Scientist: An arginine stands out at this site, heading a short run of basic residues in one loop. It belongs to a putative FecCD-family ABC transporter permease from Pseudomonadota, possibly a single domain of it.

The target sequence is: MVFKNHGSAVHNGQDCSSGYEFSENLLKNIAIQVKSSNFRKGKDWKAVMGGLPILISIDDEVFLRGVLSGEEKLNKDDVVIADVKLIQTIEQNKIVNNYRAVNVIEHKKSSQICTF

The starting antibody Fv is: VH: QVQLTESGPGLVAPSQSLSITCTVSGFSLTIFAMHWVRQPPGKGLEWLVVIYRGGGTDYNSALKSRLSISKDNSKSQVFLKMNSLQTDDTAMYYCARGNQMSYWGQGTTLTVSS VL: DIELTQSPATLSVTPGDSVSLSCRASQSIDEDLHWYQQKSHESPRLLIKYANLRESGIPSRFSGSGSGTDFTLSINSVETEDFGMYFCQQDYSESDTFGGGTKLEIK

Predicted starting complex, target first:
Amino acid sequence: MVFKNHGSAVHNGQDCSSGYEFSENLLKNIAIQVKSSNFRKGKDWKAVMGGLPILISIDDEVFLRGVLSGEEKLNKDDVVIADVKLIQTIEQNKIVNNYRAVNVIEHKKSSQICTF
Amino acid sequence: QVQLTESGPGLVAPSQSLSITCTVSGFSLTIFAMHWVRQPPGKGLEWLVVIYRGGGTDYNSALKSRLSISKDNSKSQVFLKMNSLQTDDTAMYYCARGNQMSYWGQGTTLTVSS
Amino acid sequence: DIELTQSPATLSVTPGDSVSLSCRASQSIDEDLHWYQQKSHESPRLLIKYANLRESGIPSRFSGSGSGTDFTLSINSVETEDFGMYFCQQDYSESDTFGGGTKLEIK
């Protein structure tokens, strides 16, 4: 059994300064307002999370395929409720945030946001 | 420390194929997309191709029939192949990290000449 | 392909001047426009992403604006290290394109 701490890990004899993940956290049930209108696969989406502008990728394959095929009608300013993986890396002595939506729970149309 | 290093043959004859490798360190190819961009001497930048973290790809529409990109996540390497080289493929070839190309290698020169 | 037209081709200024560089797209690309700097004999450097988001480590004198087809990179009080080439790039379509570049040079 392999144990990992939050923060940093040593892998294959490399030290933490070599660019390994510093931290990985799962943020559950996060509301993300979509600001992109181009949803190509692999491309980051411009979004707002709790008032913070972010770039986020969608790693929920089922949801992403639904958006790309047109079965999921996602528009700018819609809200997606998802589990979000925050991957923090150390790059040139700076902490860099990488956001991934890994499990999309709900899609709310922008016309419905005021009901909450 | 993030590093990207391109390596290639330097000089290739017309009609042959190009193979260039980008070797990366300081990050995982499972997290970031990788691009290839070229620059002919004294000219502007031309985007060639991207491979996304999950393996999907998009290609320059004018060059798509001649280009192939692949990667090996465990070796931290990205590979560019270009077929049917002509003299106007002479350029500096860069690899770059991220959907918005936040880190660039120093480039490797390809000369296509008899 | 989406064509990006940068103007002017060359911009000659004195350090301390404020300048604006233009990039026009042949069709709407929303905010999917990114700006790069390239100094002589160096690799390109990302300045601005998604029209107005400054990349980490880029001085605040650089700013971007625009959406749709018309985009501007502004440099407030040009410094001597700012001289070089500036490129815009779109990734709205599956085939990315760069503009032809604007050379920022000392007067």

How should I read the replacements?

Colleague: All structures and outcomes here come from computation, with nothing measured experimentally. Residues marked heavy or light are the antibody's, and the rest are the target's. Numbering runs sequentially along each chain. Each design is compared with the parent, meaning the best so far.

Scientist: How would you categorise heavy I31E + Y52E + Y103N?

Colleague: Affinity-reducing, by prediction, with no reliable pose. In the parent, heavy Y52 in CDR-H2 hydrogen-bonds to R40 and rests against G42. Heavy I31 grazes a patch around I87, and heavy Y103 skims E91 and Q92. All three become more polar, but their effects can't be separated.

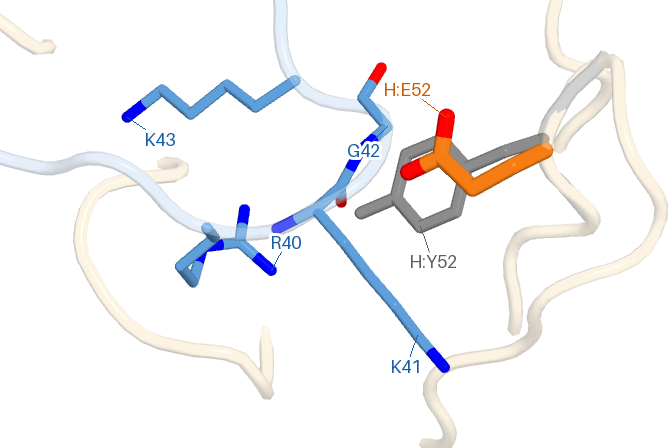
Heavy Y52E is overlaid on the parent's pose near R40, G42 and K43, with the old side chain gray, the new orange and target residues blue. Each close-up shows one of several predicted models, with close polar atoms joined by dashes; some don't hold up in repeat predictions, and the text doesn't count them.

Scientist: Does light D91L retain less affinity than the parent?

Colleague: Yes, it is predicted to retain less. This CDR-L3 aspartate forms a salt bridge with K43, while its backbone hydrogen-bonds to R40 and K43. Leucine cannot pair with that charge, which may be why no convincing complex emerges.

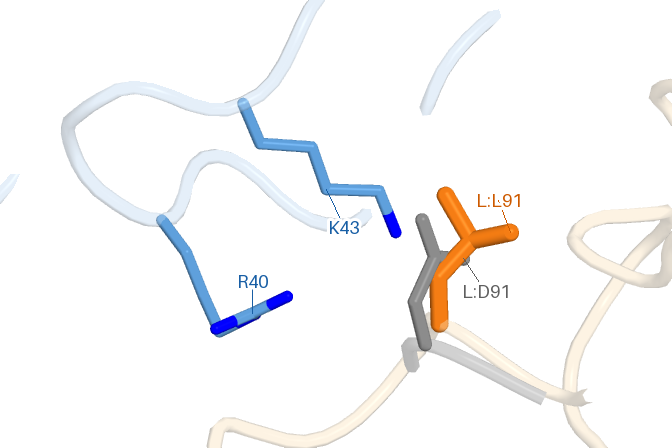
Light D91L is overlaid on the parent's pose beside R40 and K43.

Scientist: Would heavy R53D hurt how the antibody sticks?

Colleague: Yes, it's predicted to hurt. Heavy R53 in CDR-H2 hydrogen-bonds to S57 but lies near the similarly charged R100. Aspartate might seem a natural partner for R100, yet the pose becomes uncertain, so reversing the charge is apparently not enough.

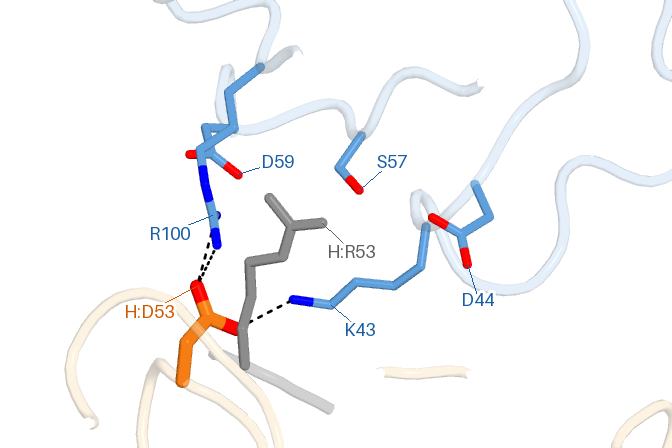
Heavy R53D is shown with S57, D59 and R100.

Scientist: Where does light D30R + L53P + D96E fall?

Colleague: It is modelled as affinity-reducing and cannot be placed reliably. Light D30 in CDR-L1 normally hydrogen-bonds to S37, while light L53 and light D96 only brush K46 and R40, respectively. Arginine near a basic surface could be responsible, as could proline constraining CDR-L2.

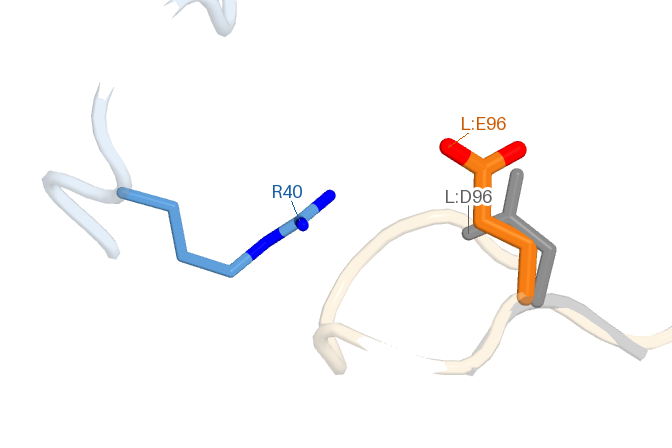
Light D96E is overlaid on the parent's pose near R40.

Scientist: Does heavy F32Q + heavy N99K + light S93N hold less affinity?

Colleague: Yes, less is expected, and its pose is unresolved. Heavy N99 in CDR-H3 hydrogen-bonds to D44 and the G42 backbone in the parent, whereas the other two make only glancing contacts. A long lysine may not reproduce those bonds, though this design doesn't isolate it.

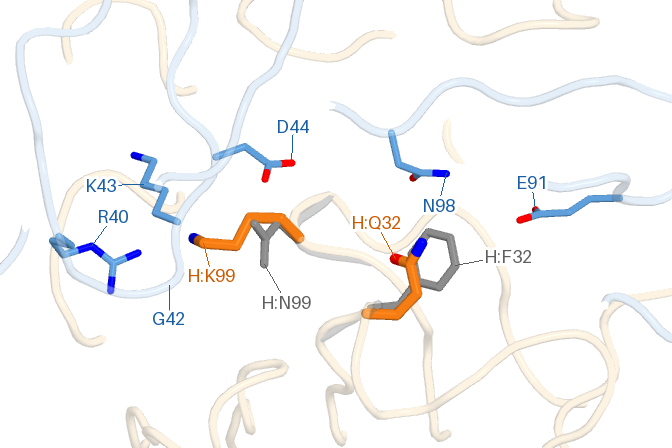
Heavy N99K and heavy F32Q are overlaid on the parent's pose with G42, D44, E91 and N98.

Scientist: Would heavy R53P + heavy N99D + light Y92L weaken binding?

Colleague: Yes, it should, and no dependable pose appears. Proline removes the side chain that bonds to S57, and aspartate puts a negative charge beside D44. Leucine replaces a ring lying against N38. Any of these could contribute.

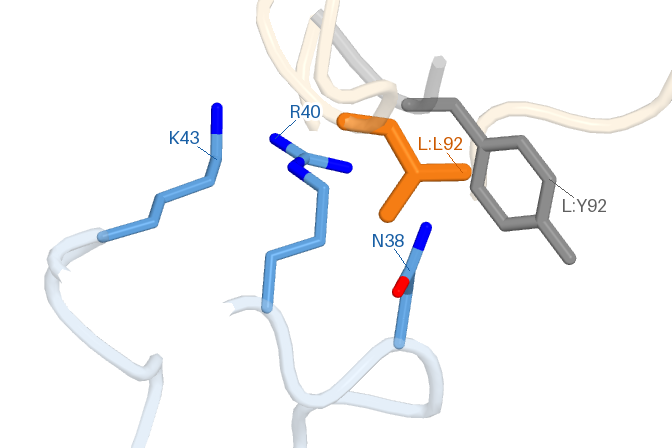
Light Y92L is shown with N38, R40 and K43.

Scientist: How would you classify heavy R53Y?

Colleague: Affinity-enhancing in the prediction, so it becomes the parent. Tyrosine gives up arginine's hydrogen bond to S57, but lies against S57, D59 and R100 and hydrogen-bonds to D59. The heavy I31 backbone also gains a bond to R100. A neutral ring with a polar tip probably suits this patch of mixed charges, easing repulsion while adding packing.

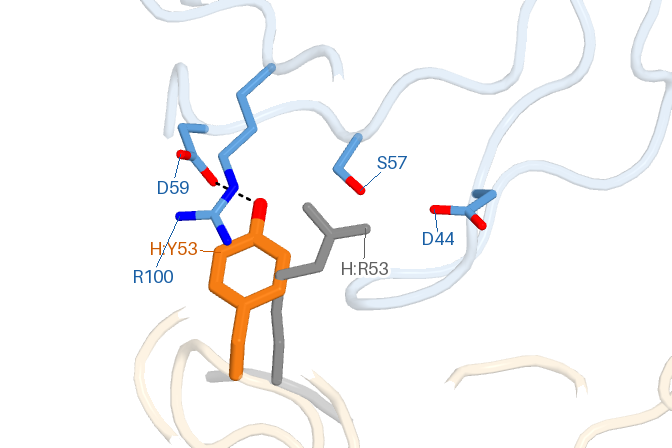
Heavy R53Y is shown with S57, D59 and R100.

Scientist: Does light D96Y retain less affinity than this parent?

Colleague: Yes, by prediction it does. Light D96 in CDR-L3 has no steady target contact here, and the tyrosine version has no trustworthy pose. The contacts don't explain the loss.

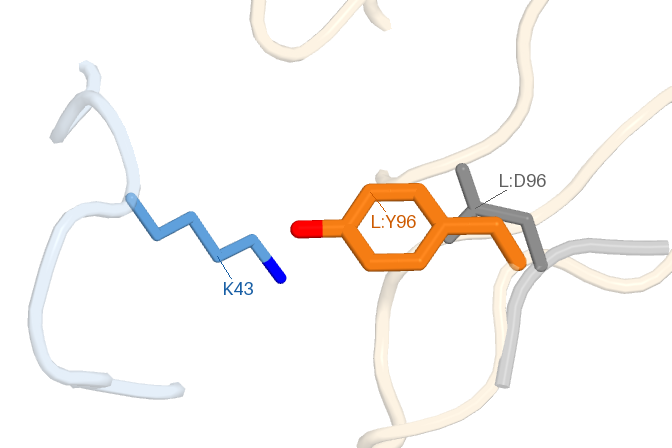
Light D96Y is shown with K43.

Scientist: Would heavy R97S hurt?

Colleague: Yes, weaker binding is expected, with the placement uncertain. Heavy R97 in CDR-H3 makes a salt bridge with E91 on a target strand. Serine is short and uncharged, so losing that pair is the likely cost.

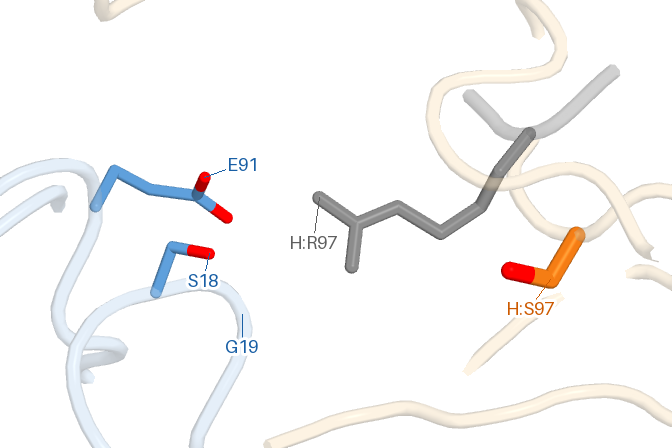
Heavy R97S is shown with S18, G19 and E91.

Scientist: What category fits heavy F32W + Y52E + G54D?

Colleague: Strongly affinity-enhancing, as modelled, and all three carry forward. Heavy W32 in CDR-H1 settles against V96, where phenylalanine only skims T89, E91 and N98. Heavy E52 packs against K43 in place of tyrosine's contact with G42. Heavy D54 forms a salt bridge with K43 from a previously unengaged position.

The pose shifts too. Heavy S28 now meets Y20, heavy I31 meets N98, and heavy Y53 meets K43. Light D91 releases K43, and light Y92 loses its backbone bond to R40. Handing K43 to CDR-H2 may be part of the gain, but no single replacement can take credit, and heavy Y52E also appears in an earlier, poorer combination.

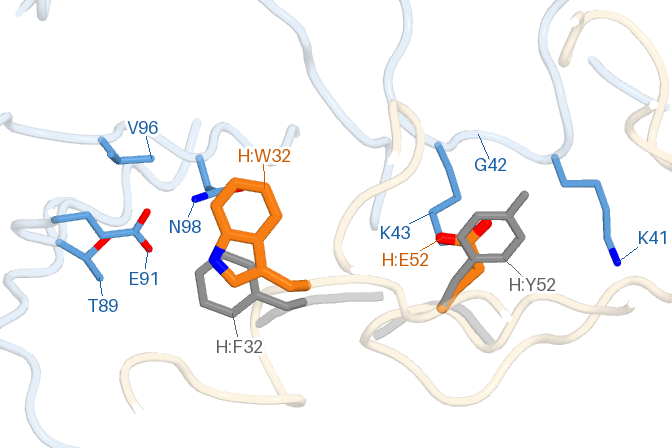
Heavy F32W and heavy Y52E are shown with G42, K43, V96 and N98.

Scientist: Does light D32N keep less affinity?

Colleague: No, about the same is predicted, and the parent stays. This CDR-L1 position trades a salt bridge with K46 for faint contact with S36 and N38. Light Y50 gains a hydrogen bond to the D44 backbone, which may compensate.

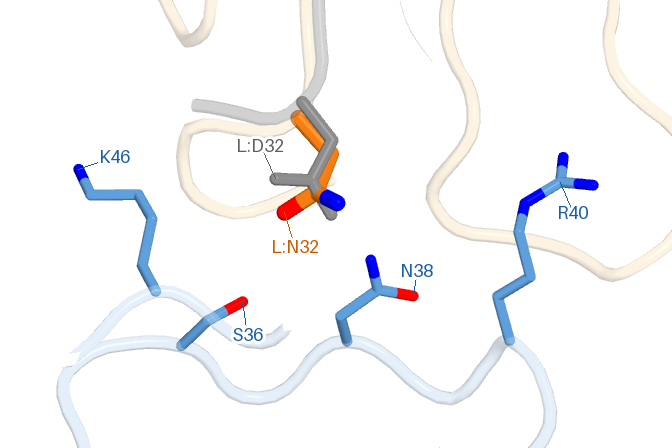
Light D32N is shown with S36, N38 and K46.

Scientist: Would light Y92S loosen the antibody's hold?

Colleague: No, the prediction shows no real effect, and it isn't kept. Serine loses the ring's packing against N38 but preserves the backbone hydrogen bond to it. That suggests the ring is dispensable in this parent.

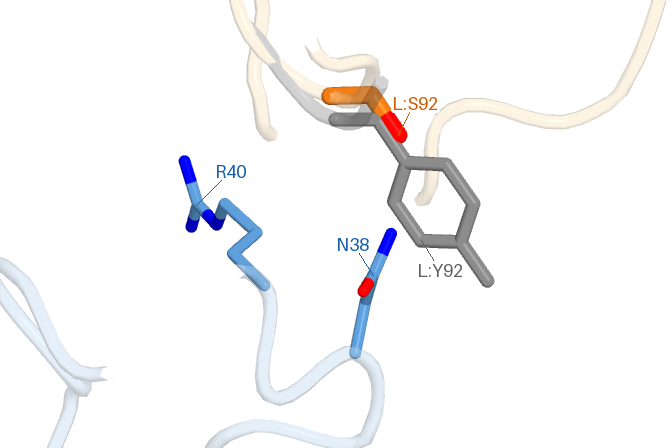
Light Y92S is shown with N38 and R40.

Scientist: How do you categorise heavy S28D?

Colleague: Sharply affinity-reducing, by prediction. Both side chains sit against Y20. Elsewhere in CDR-H1, heavy G26 and heavy F27 gain contacts with G19, while heavy I31 exchanges packing with N98 for E21. The added charge may draw the loop into a poorer arrangement despite those new contacts.

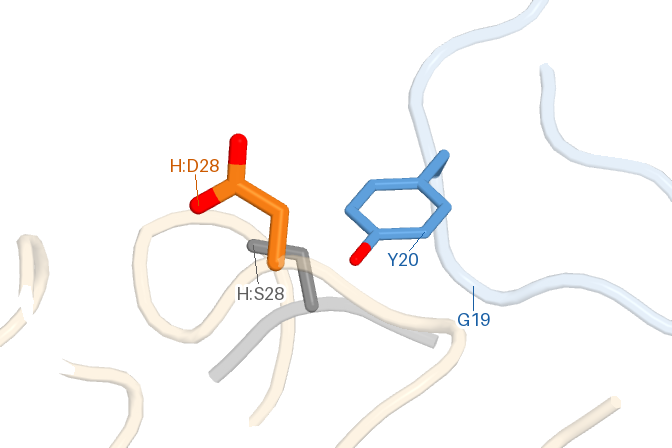
Heavy S28D is shown with G19 and Y20.

Scientist: Does heavy F27V retain less affinity?

Colleague: Yes, far less in the model. Phenylalanine only brushes S18, Y20 and E91, and valine keeps just the touch on E91. Contacts with Q92, N98 and D44 even appear elsewhere, so the interface doesn't readily explain the drop. Perhaps the ring supports the shape of CDR-H1.

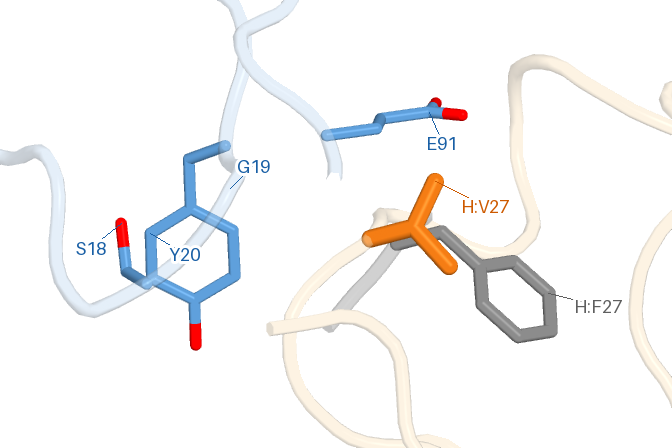
Heavy F27V is shown with S18, Y20 and E91.

Scientist: Would heavy I31M hurt binding?

Colleague: Yes, it's predicted to hurt badly. Methionine still lies against I87 and N98, while heavy W32 gains a hydrogen bond to E91 and light D96 a salt bridge with K41. Those contacts don't account for the loss. The stiffer, branched isoleucine may simply fit these strands better.

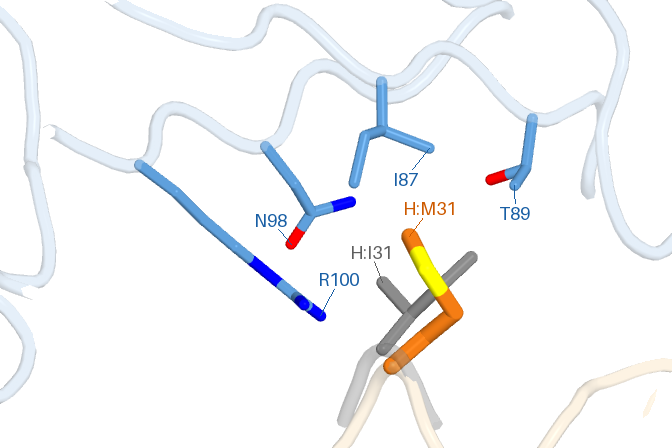
Heavy I31M is shown with I87, T89, N98 and R100.

Scientist: Where would you place heavy T30L?

Colleague: Affinity-neutral, as computed, so threonine stays. Its backbone hydrogen bond to R100 gives way to a passing touch, suggesting that this CDR-H1 bond adds little on its own.

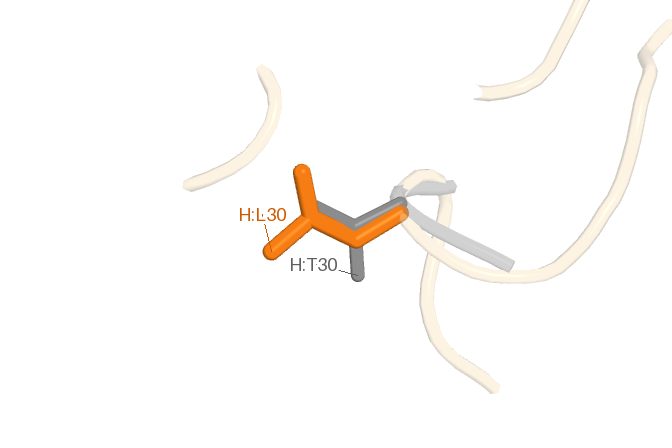
Heavy T30L is shown with no target residue close enough to draw.

Scientist: Does light D96Y retain less affinity when made on the current parent?

Colleague: No, it is predicted to hold more, and it carries forward. Aspartate has no steady contact, tyrosine only grazes R40, and heavy S28 loses its packing with Y20, so the contacts leave the gain unexplained. The same replacement fares worse before the pose shift, which suggests its value depends on its surroundings.

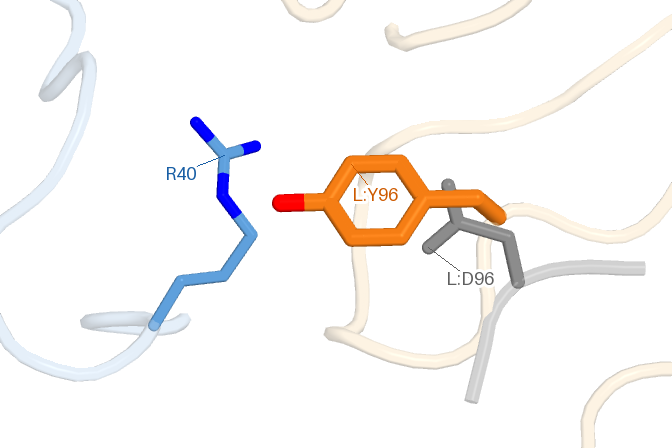
Light D96Y is shown with R40.

Scientist: Would light S93N alone hurt?

Colleague: No, little effect is expected, and the parent stands. Either side chain in this CDR-L3 position just skims N38 and R40. Light Y96 gains a hydrogen bond to R40 without evident benefit.

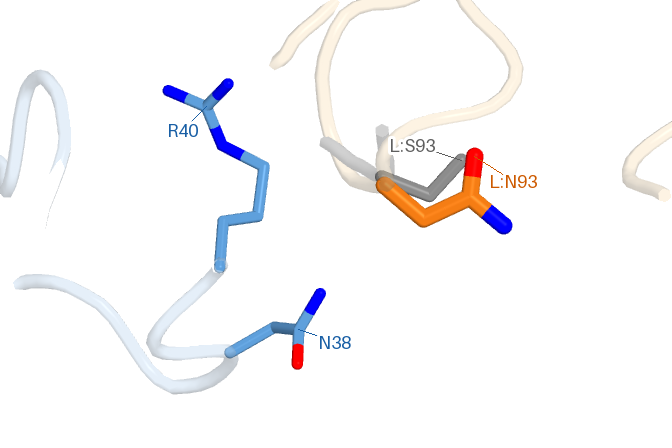
Light S93N is shown with N38 and R40.

Scientist: Which design is best overall?

Colleague: The one carrying heavy F32W + Y52E + R53Y + G54D and light D96Y, which is predicted to bind far better than the start.

Its sequence is: VH: QVQLTESGPGLVAPSQSLSITCTVSGFSLTIWAMHWVRQPPGKGLEWLVVIEYDGGTDYNSALKSRLSISKDNSKSQVFLKMNSLQTDDTAMYYCARGNQMSYWGQGTTLTVSS VL: DIELTQSPATLSVTPGDSVSLSCRASQSIDEDLHWYQQKSHESPRLLIKYANLRESGIPSRFSGSGSGTDFTLSINSVETEDFGMYFCQQDYSESYTFGGGTKLEIK

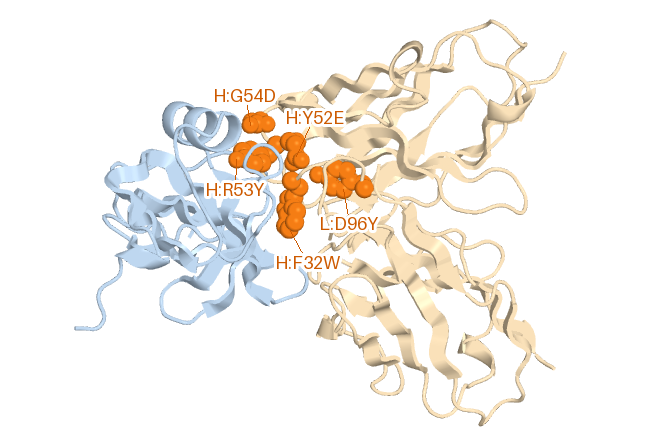
The final complex shows the target in pale blue, the antibody in pale orange and the side chains that differ from the start as orange spheres.

Scientist: What does this target want from a binder?

Colleague: The predictions favor an aromatic ring with a hydroxyl at heavy 53, against S57, D59 and R100. They favor acids at heavy 52 and 54 around K43 together with heavy W32 on V96, though only as a set. Heavy I31 is best left branched and hydrophobic against F22, I87 and N98, and heavy R97 positive for E91. Heavy N99 bonds to D44, while heavy D58 and light E31 pair with K41 and K46, though none is tested alone.

They also favor keeping light D91 and, once the heavy replacements are present, tyrosine at light 96. Light 32, 92 and 93 and heavy 30 tolerate the single replacements tried. Avoid aspartate at heavy 28 or 53, valine at heavy 27 and methionine at heavy 31. In CDR-H1 especially, a design can add contacts and still lose much of its predicted affinity.